# Fitting a nanobody to a DUF1653 surface

How does a binder grip a surface where oily and charged side chains sit side by side? This site on a DUF1653 domain-containing protein from the Microgenomates group mixes valines, leucines and a tyrosine with acidic and basic residues. A nanobody has to cover the nonpolar patches while leaving the polar groups a partner or access to water.

Target sequence: MKHKTQEELQKEVSNALGKVKVGELYVHYKHPDKYYVVEFVGVLENFEEVCVGYRALYGKGILWVRTLKDFMAKVEVEGKRVKRFSYVK

Starting nanobody: QVQLVESGGGLVQAGGSLRLSCTASGRTLSGFEFAWFRQAPGKEREFLATVDWDDDDTYYMDSVKGRFTISRDKGKNTVYLQMDSLKPEDTAVYYCTALSLRSAGDAYWGQGTQVTVSS

Predicted structure:
């Protein structure tokens, strides 16, 4: 497989930064009483996939990582499609 | 509705200390988590520490652990940030936020208080 160029990767990261707000709060649909802050957007080297790093504001403050696609996804809950993570203004 | 007012900011020499206060009003605070953030000019907002209002559970970012202490006084409806061993890099506007644990997406922010650490 051919690897992406530096320009292609930078463009993908820039696009992700337009969709996910670093430094801002989010909540997960399964645990609406638990807040996260997005800390970074980066590229997972092995798959050249853009990922989002987000930190729990509870417990031990775990820093979680998920692909951008998965972070932004909608999931089906009781017949309704809801955002996996919702922005908290 | 929760109203938050930060105070205690100011100018301090490196190595000094400040205590910030965040006084809440408007409703009971059971079911809230409080957090301190800061934002320096040209930088994104940075999370620092949290305290759970009900059980006093706390968490600190590594950048401030050991230097900053978050606490709350239920009798005064106030959350504190004790800042010791201050560095010029701590210069920022500091914000308090109240995060509802019962109504996800209900976050309340104070106006911020300026902390300036001179070298």

All structures and binding effects here are computed rather than measured. Numbering is sequential along each chain and follows no antibody scheme.

At the start, the binder's framework lays E44, F47, M61 and W109 against target V22, L57, R55 and L25, respectively, and binder R45 forms a salt bridge with target E24. Of the binding loops, CDR2 reaches target R55, K60 and G61, while CDR3 gathers around target Y35. Each step makes swaps in the parent sequence, the best binder so far.

## CDR2 and CDR3 against the target's loops

Does Y59->H/L101->M help or harm binding? It harms predicted binding, so the parent sequence stays. Binder Y59 hydrogen-bonds to target R55 and rests against K60 and G61, while binder L101 lies on target D33 and Y35. The variant cannot be placed reliably. A smaller ring or a more flexible chain may fit less well, but the two effects cannot be separated.

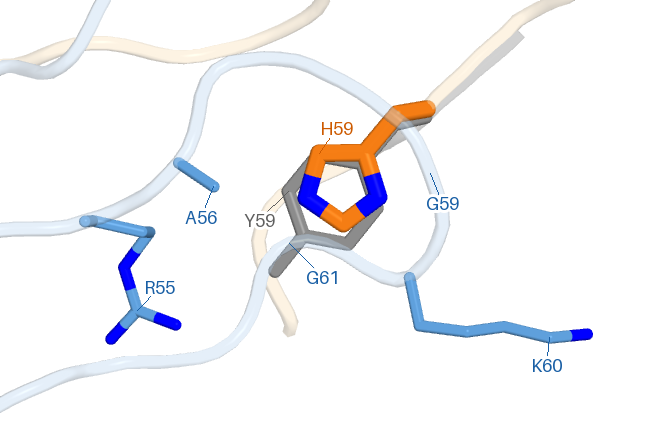
Y59->H beside target R55, K60 and G61, with the old side chain gray, the new one orange and target residues blue. Throughout, dashed lines are the polar contacts of just the one model drawn; a bond that most other predictions lack is treated as absent in the text.

What does D52->E/G105->P do to binding? It strengthens modelled binding, and both swaps enter the parent sequence. Binder position 52 has no stable target contact in either form. At 105, glycine's backbone hydrogen bond to target Y35 gives way to a proline ring nestled against V27, P32 and Y35. Binder F37 also gains contact with target V37, while binder A104 leaves target P32. Proline plausibly adds nonpolar contact and stiffens the loop, though it is not tested alone.

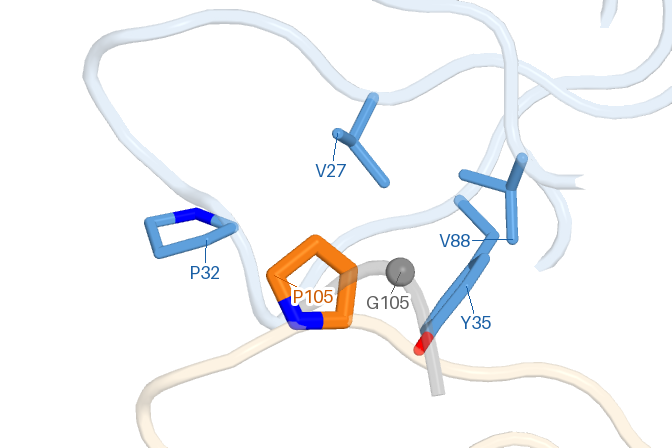
G105->P with target V27, P32, Y35 and V88.

Would S100->D/R102->A compromise the binder's hold? Yes, severely in the prediction, and the pair is dropped. Binder S100 makes a backbone hydrogen bond to target Y35, and binder R102 only grazes target P32 and D33. No dependable arrangement emerges for the variant, so the contacts leave the cause open.

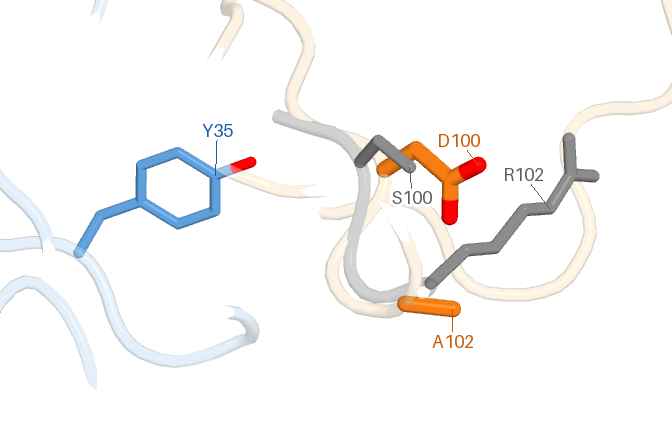
S100->D/R102->A near target Y35, with the variant overlaid on the earlier design's pose.

Would adopting Y59->S/S103->Y improve our binder? No, it is a large predicted setback. Serine lacks the ring that binder Y59 sets against target K60 and G61, while tyrosine adds bulk where binder S103 just brushes target P32. Either could explain why the variant finds no clear docking position.

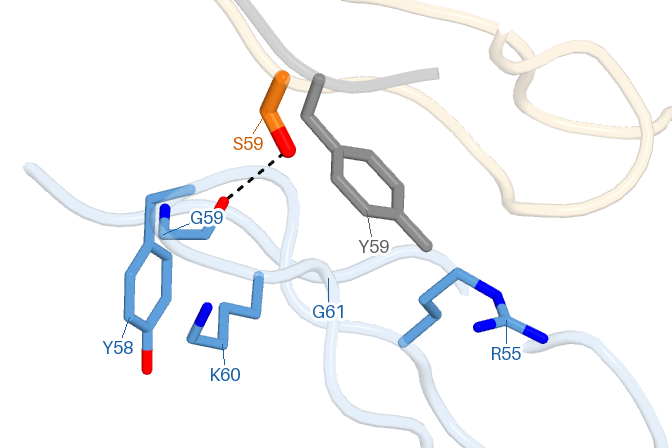
Y59->S with target R55, K60 and G61.

Does Y59->S/R102->S/S103->V/P105->N tend to improve or spoil binding? It is expected to spoil it badly, and the parent sequence stands. Binder R102 and S103 hardly meet the target, but Y59 and P105 both press rings against it. Losing those rings is the likelier cause, although the variant's placement is too uncertain to show new contacts.

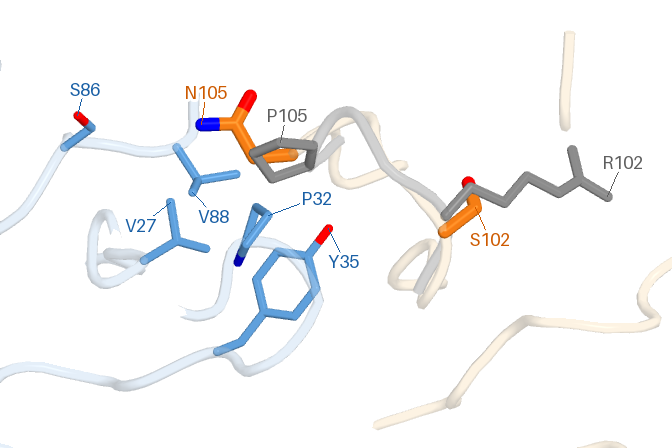
R102->S/P105->N with target V27, P32 and Y35.

## Around target Y35

Does F32->Y/D106->Q help or harm? It helps computed binding, and both swaps carry forward. Binder position 32, in CDR1, makes no lasting target contact before or after, and position 106 keeps its backbone hydrogen bond to target Y35. Removing a negative charge may matter, but the contacts do not explain the gain.

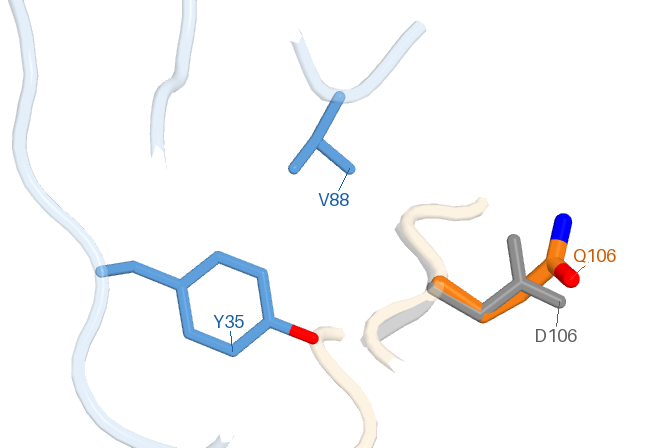
D106->Q with target Y35 and V88.

What happens to binding with L101->P/R102->G? It weakens sharply in the prediction, so this variant is set aside. Binder L101 lies against target D33 and Y35, whereas proline only skims D33. Binder position 102 stays at the fringe as glycine. Lost packing or an altered loop shape could be responsible in this sequence context.

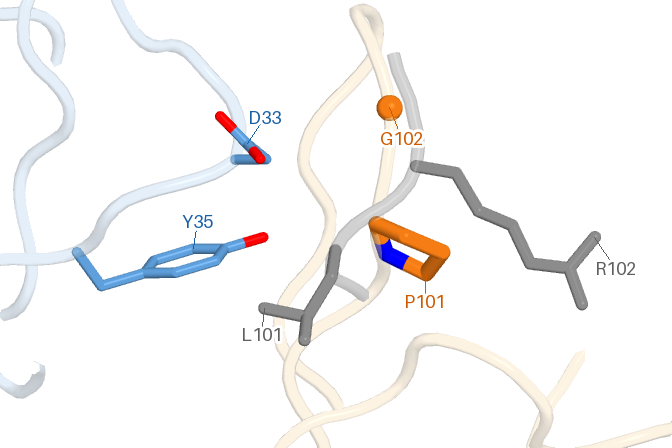
L101->P/R102->G with target D33 and Y35.

Is Y32->F/P105->G likely to compromise the hold? Yes, the modelled hold is far weaker. Binder position 32 still has no stable contact. Glycine at 105 makes a backbone-to-backbone hydrogen bond with target P32 but gives up proline's fit against V27, P32 and Y35. Binder R45 also loses its hydrogen bond to the backbone of target G23. The new bond seems a poor trade for the ring.

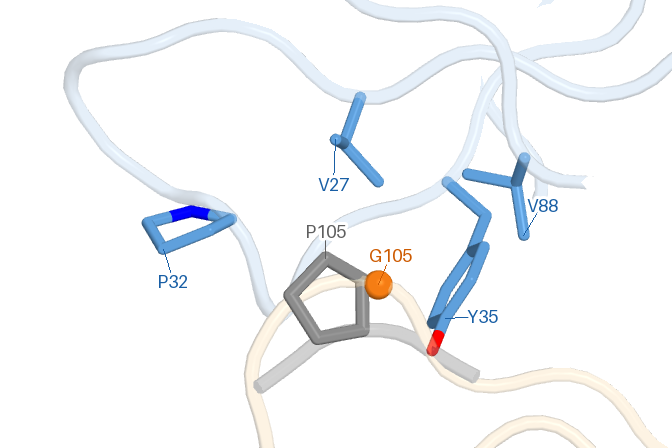
P105->G with target V27, P32 and Y35.

## Target K60 and the rim near target P32

Would Y59->Q/S103->I improve on the parent sequence? No, the prediction is a major setback. Glutamine can hydrogen-bond but lacks the flat face that binder Y59 offers target K60 and G61. Isoleucine also enlarges binder position 103 near target P32, and without a trustworthy structure neither swap can take sole blame.

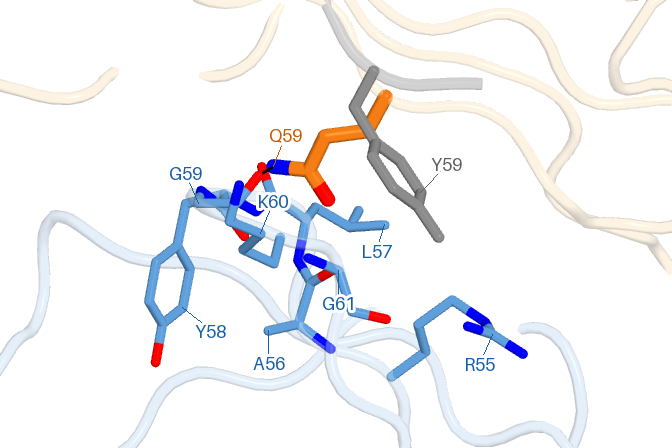
Y59->Q with target R55, K60 and G61.

Does Y59->F/L101->P/S103->L/A107->L improve or spoil binding? It greatly spoils predicted binding and is discarded. Phenylalanine keeps the ring of binder Y59 but loses its hydroxyl. Meanwhile L101's packing side chain goes, and leucines replace two small binder residues, S103 near target P32 and A107 near target L25, V88 and K89. With so many swaps and no settled pose, this step cannot show whether the hydroxyl matters.

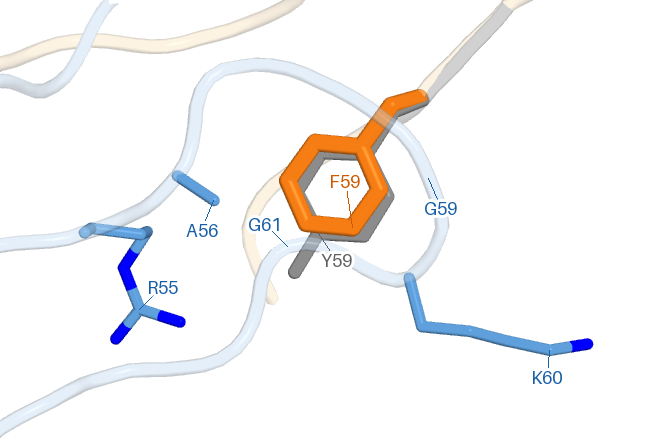
Y59->F near target R55, K60 and G61, with the variant overlaid on the earlier design's pose.

Is S103->N/P105->G a help or a harm? It does great harm to computed binding, leaving the parent sequence unchanged. Binder position 103 shifts its faint contact from target P32 to Y35. Glycine at 105 recovers a backbone hydrogen bond to target Y35, and binder A104 returns to target P32, but binder R45 again loses its bond to target G23. These gains apparently cannot replace proline's packing.

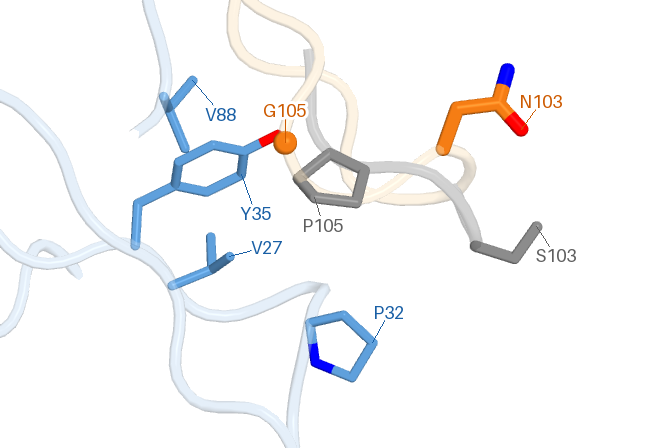
S103->N/P105->G with target V27, P32 and Y35.

## CDR3, CDR1 and target L57

What does S100->D/L101->P/R102->G/S103->K do to binding? It strengthens predicted binding, and this variant becomes the parent sequence. Binder D100 keeps the backbone hydrogen bond to target Y35, while P101, G102 and K103 only brush the target around P32 and D33. Elsewhere, binder L99 gains contact with target L57, and binder Y59 regains a hydrogen bond to target R55 that has lapsed since the start.

On the same parent sequence, L101->P/R102->G alone fares much worse, so adding S100->D/S103->K reverses the outcome. Perhaps the four residues together shape the loop so that its neighbours sit better.

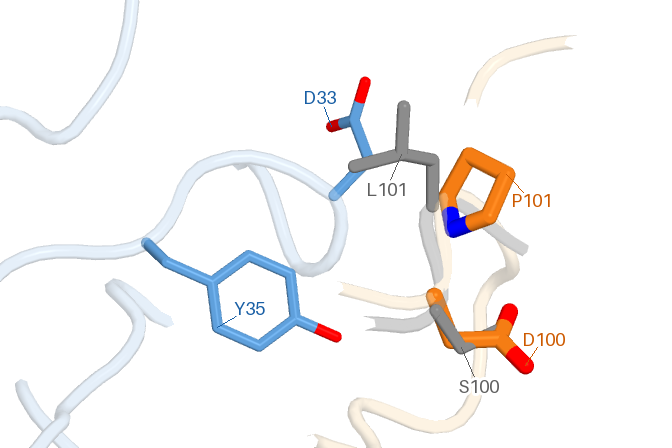
S100->D/L101->P with target D33 and Y35.

Would E33->K/P105->W compromise the hold? Yes, the expected loss is large, and no reliable pose remains. Tryptophan may be too bulky for the spot that binder P105 fills against target V27, P32 and Y35. Reversing the charge of binder E33, which lightly touches target L57 and Y58, may also contribute.

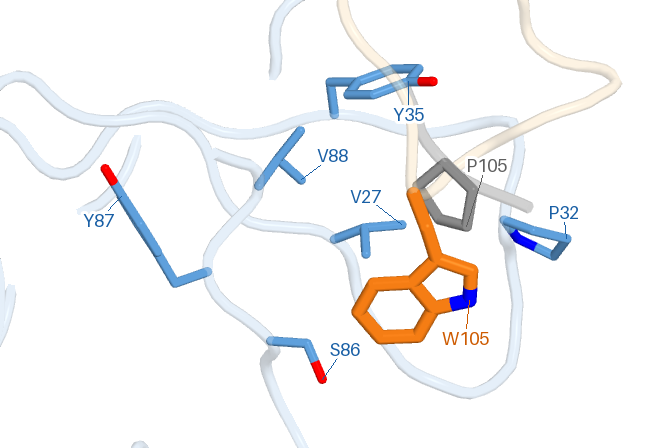
P105->W with target V27, P32, Y35 and V88.

Would taking up E33->P/A104->R improve our binder? Yes, it is a predicted improvement, and both swaps are kept. Binder position 33 gives up its faint touch on target L57 and Y58, and position 104 has no persistent contact as alanine or arginine. The contacts offer no explanation, though loop shape or overall charge might.

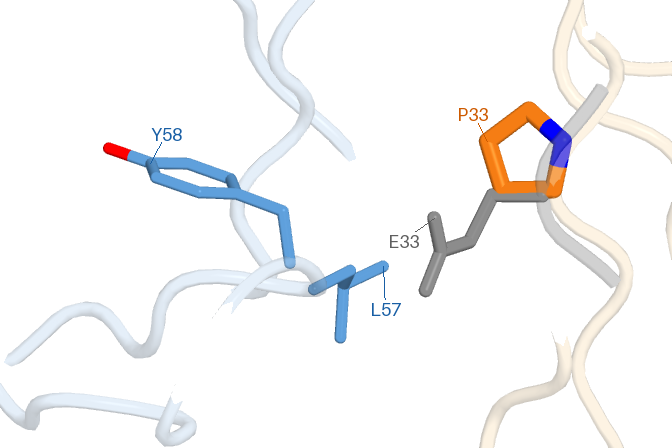
E33->P with target L57 and Y58.

Does Y59->D/D100->G/K103->E/P105->D tend to improve or spoil binding? It spoils modelled binding severely, with no convincing placement. Aspartates replace the binder rings that meet target K60 and G61 and target V27, P32 and Y35, and burying such charges is generally costly. Glycine at binder 100 may also loosen the backbone bonded to target Y35, while position 103 reverses charge at the rim.

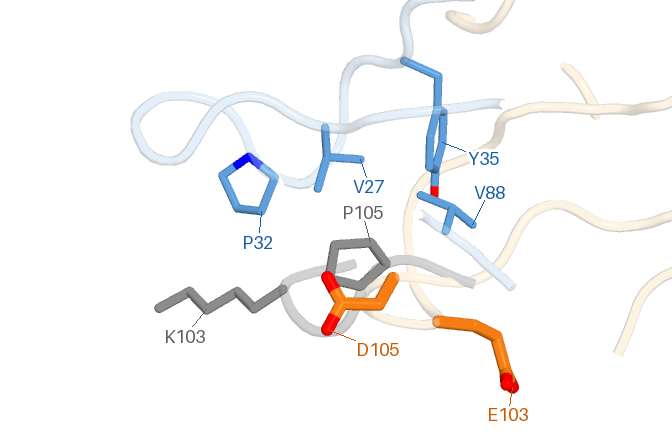
K103->E/P105->D with target V27, P32 and Y35.

Does L99->I/D100->E help or harm binding? It harms predicted binding greatly, so the parent sequence is retained. Binder L99 spans target Y35 and L57, and binder D100 makes a backbone hydrogen bond to that tyrosine. Isoleucine branches closer to the backbone and glutamate is one carbon longer. Either might upset a close fit, but the variant's pose is too doubtful to tell.

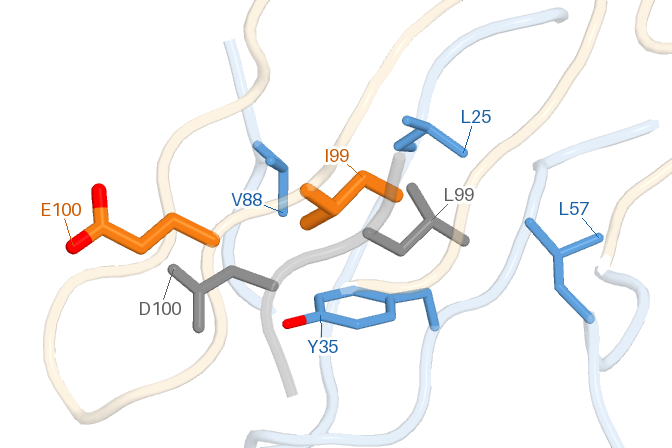
L99->I/D100->E with target L25, Y35, L57 and V88.

## The whole interface

The best design is the one formed by adding E33->P/A104->R, and its predicted binding is far better than the starting nanobody's, with a confidently modelled interface.

Final sequence: QVQLVESGGGLVQAGGSLRLSCTASGRTLSGYPFAWFRQAPGKEREFLATVEWDDDDTYYMDSVKGRFTISRDKGKNTVYLQMDSLKPEDTAVYYCTALDPGKRPQAYWGQGTQVTVSS

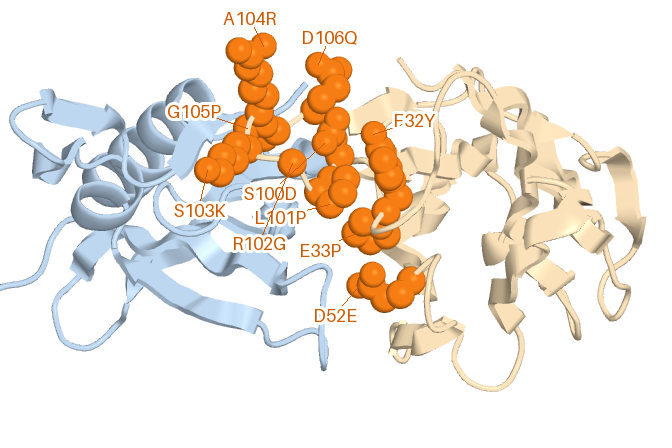
The final complex, with the target pale blue, the binder pale orange and side chains that differ from the start as orange spheres.

The predictions favor a binder that surrounds target Y35, with leucine at 99, a compact proline at 105, and backbone hydrogen bonds from 100 and 106. In CDR2 they favor tyrosine at 59 against target K60 and G61, although its hydrogen bond to target R55 comes and goes.

Unchanged binder residues supply the rest. The nonpolar side chains of F37, F47, M61 and W109 cover target V37, L57, R55 and L25, and binder T50 and E44 meet target L57 and V22. Binder R45 pairs its positive charge with target E24, and R45 and W109 hydrogen-bond to the target backbone at G23 and K89.

The predictions argue against replacing binder Y59, L99 or P105, since every variant that does so fares worse, though always alongside other swaps. Binder positions 101 to 104 can accept very different side chains, but they are best judged together, because swaps that lower predicted binding in one loop sequence can belong to a better design in another.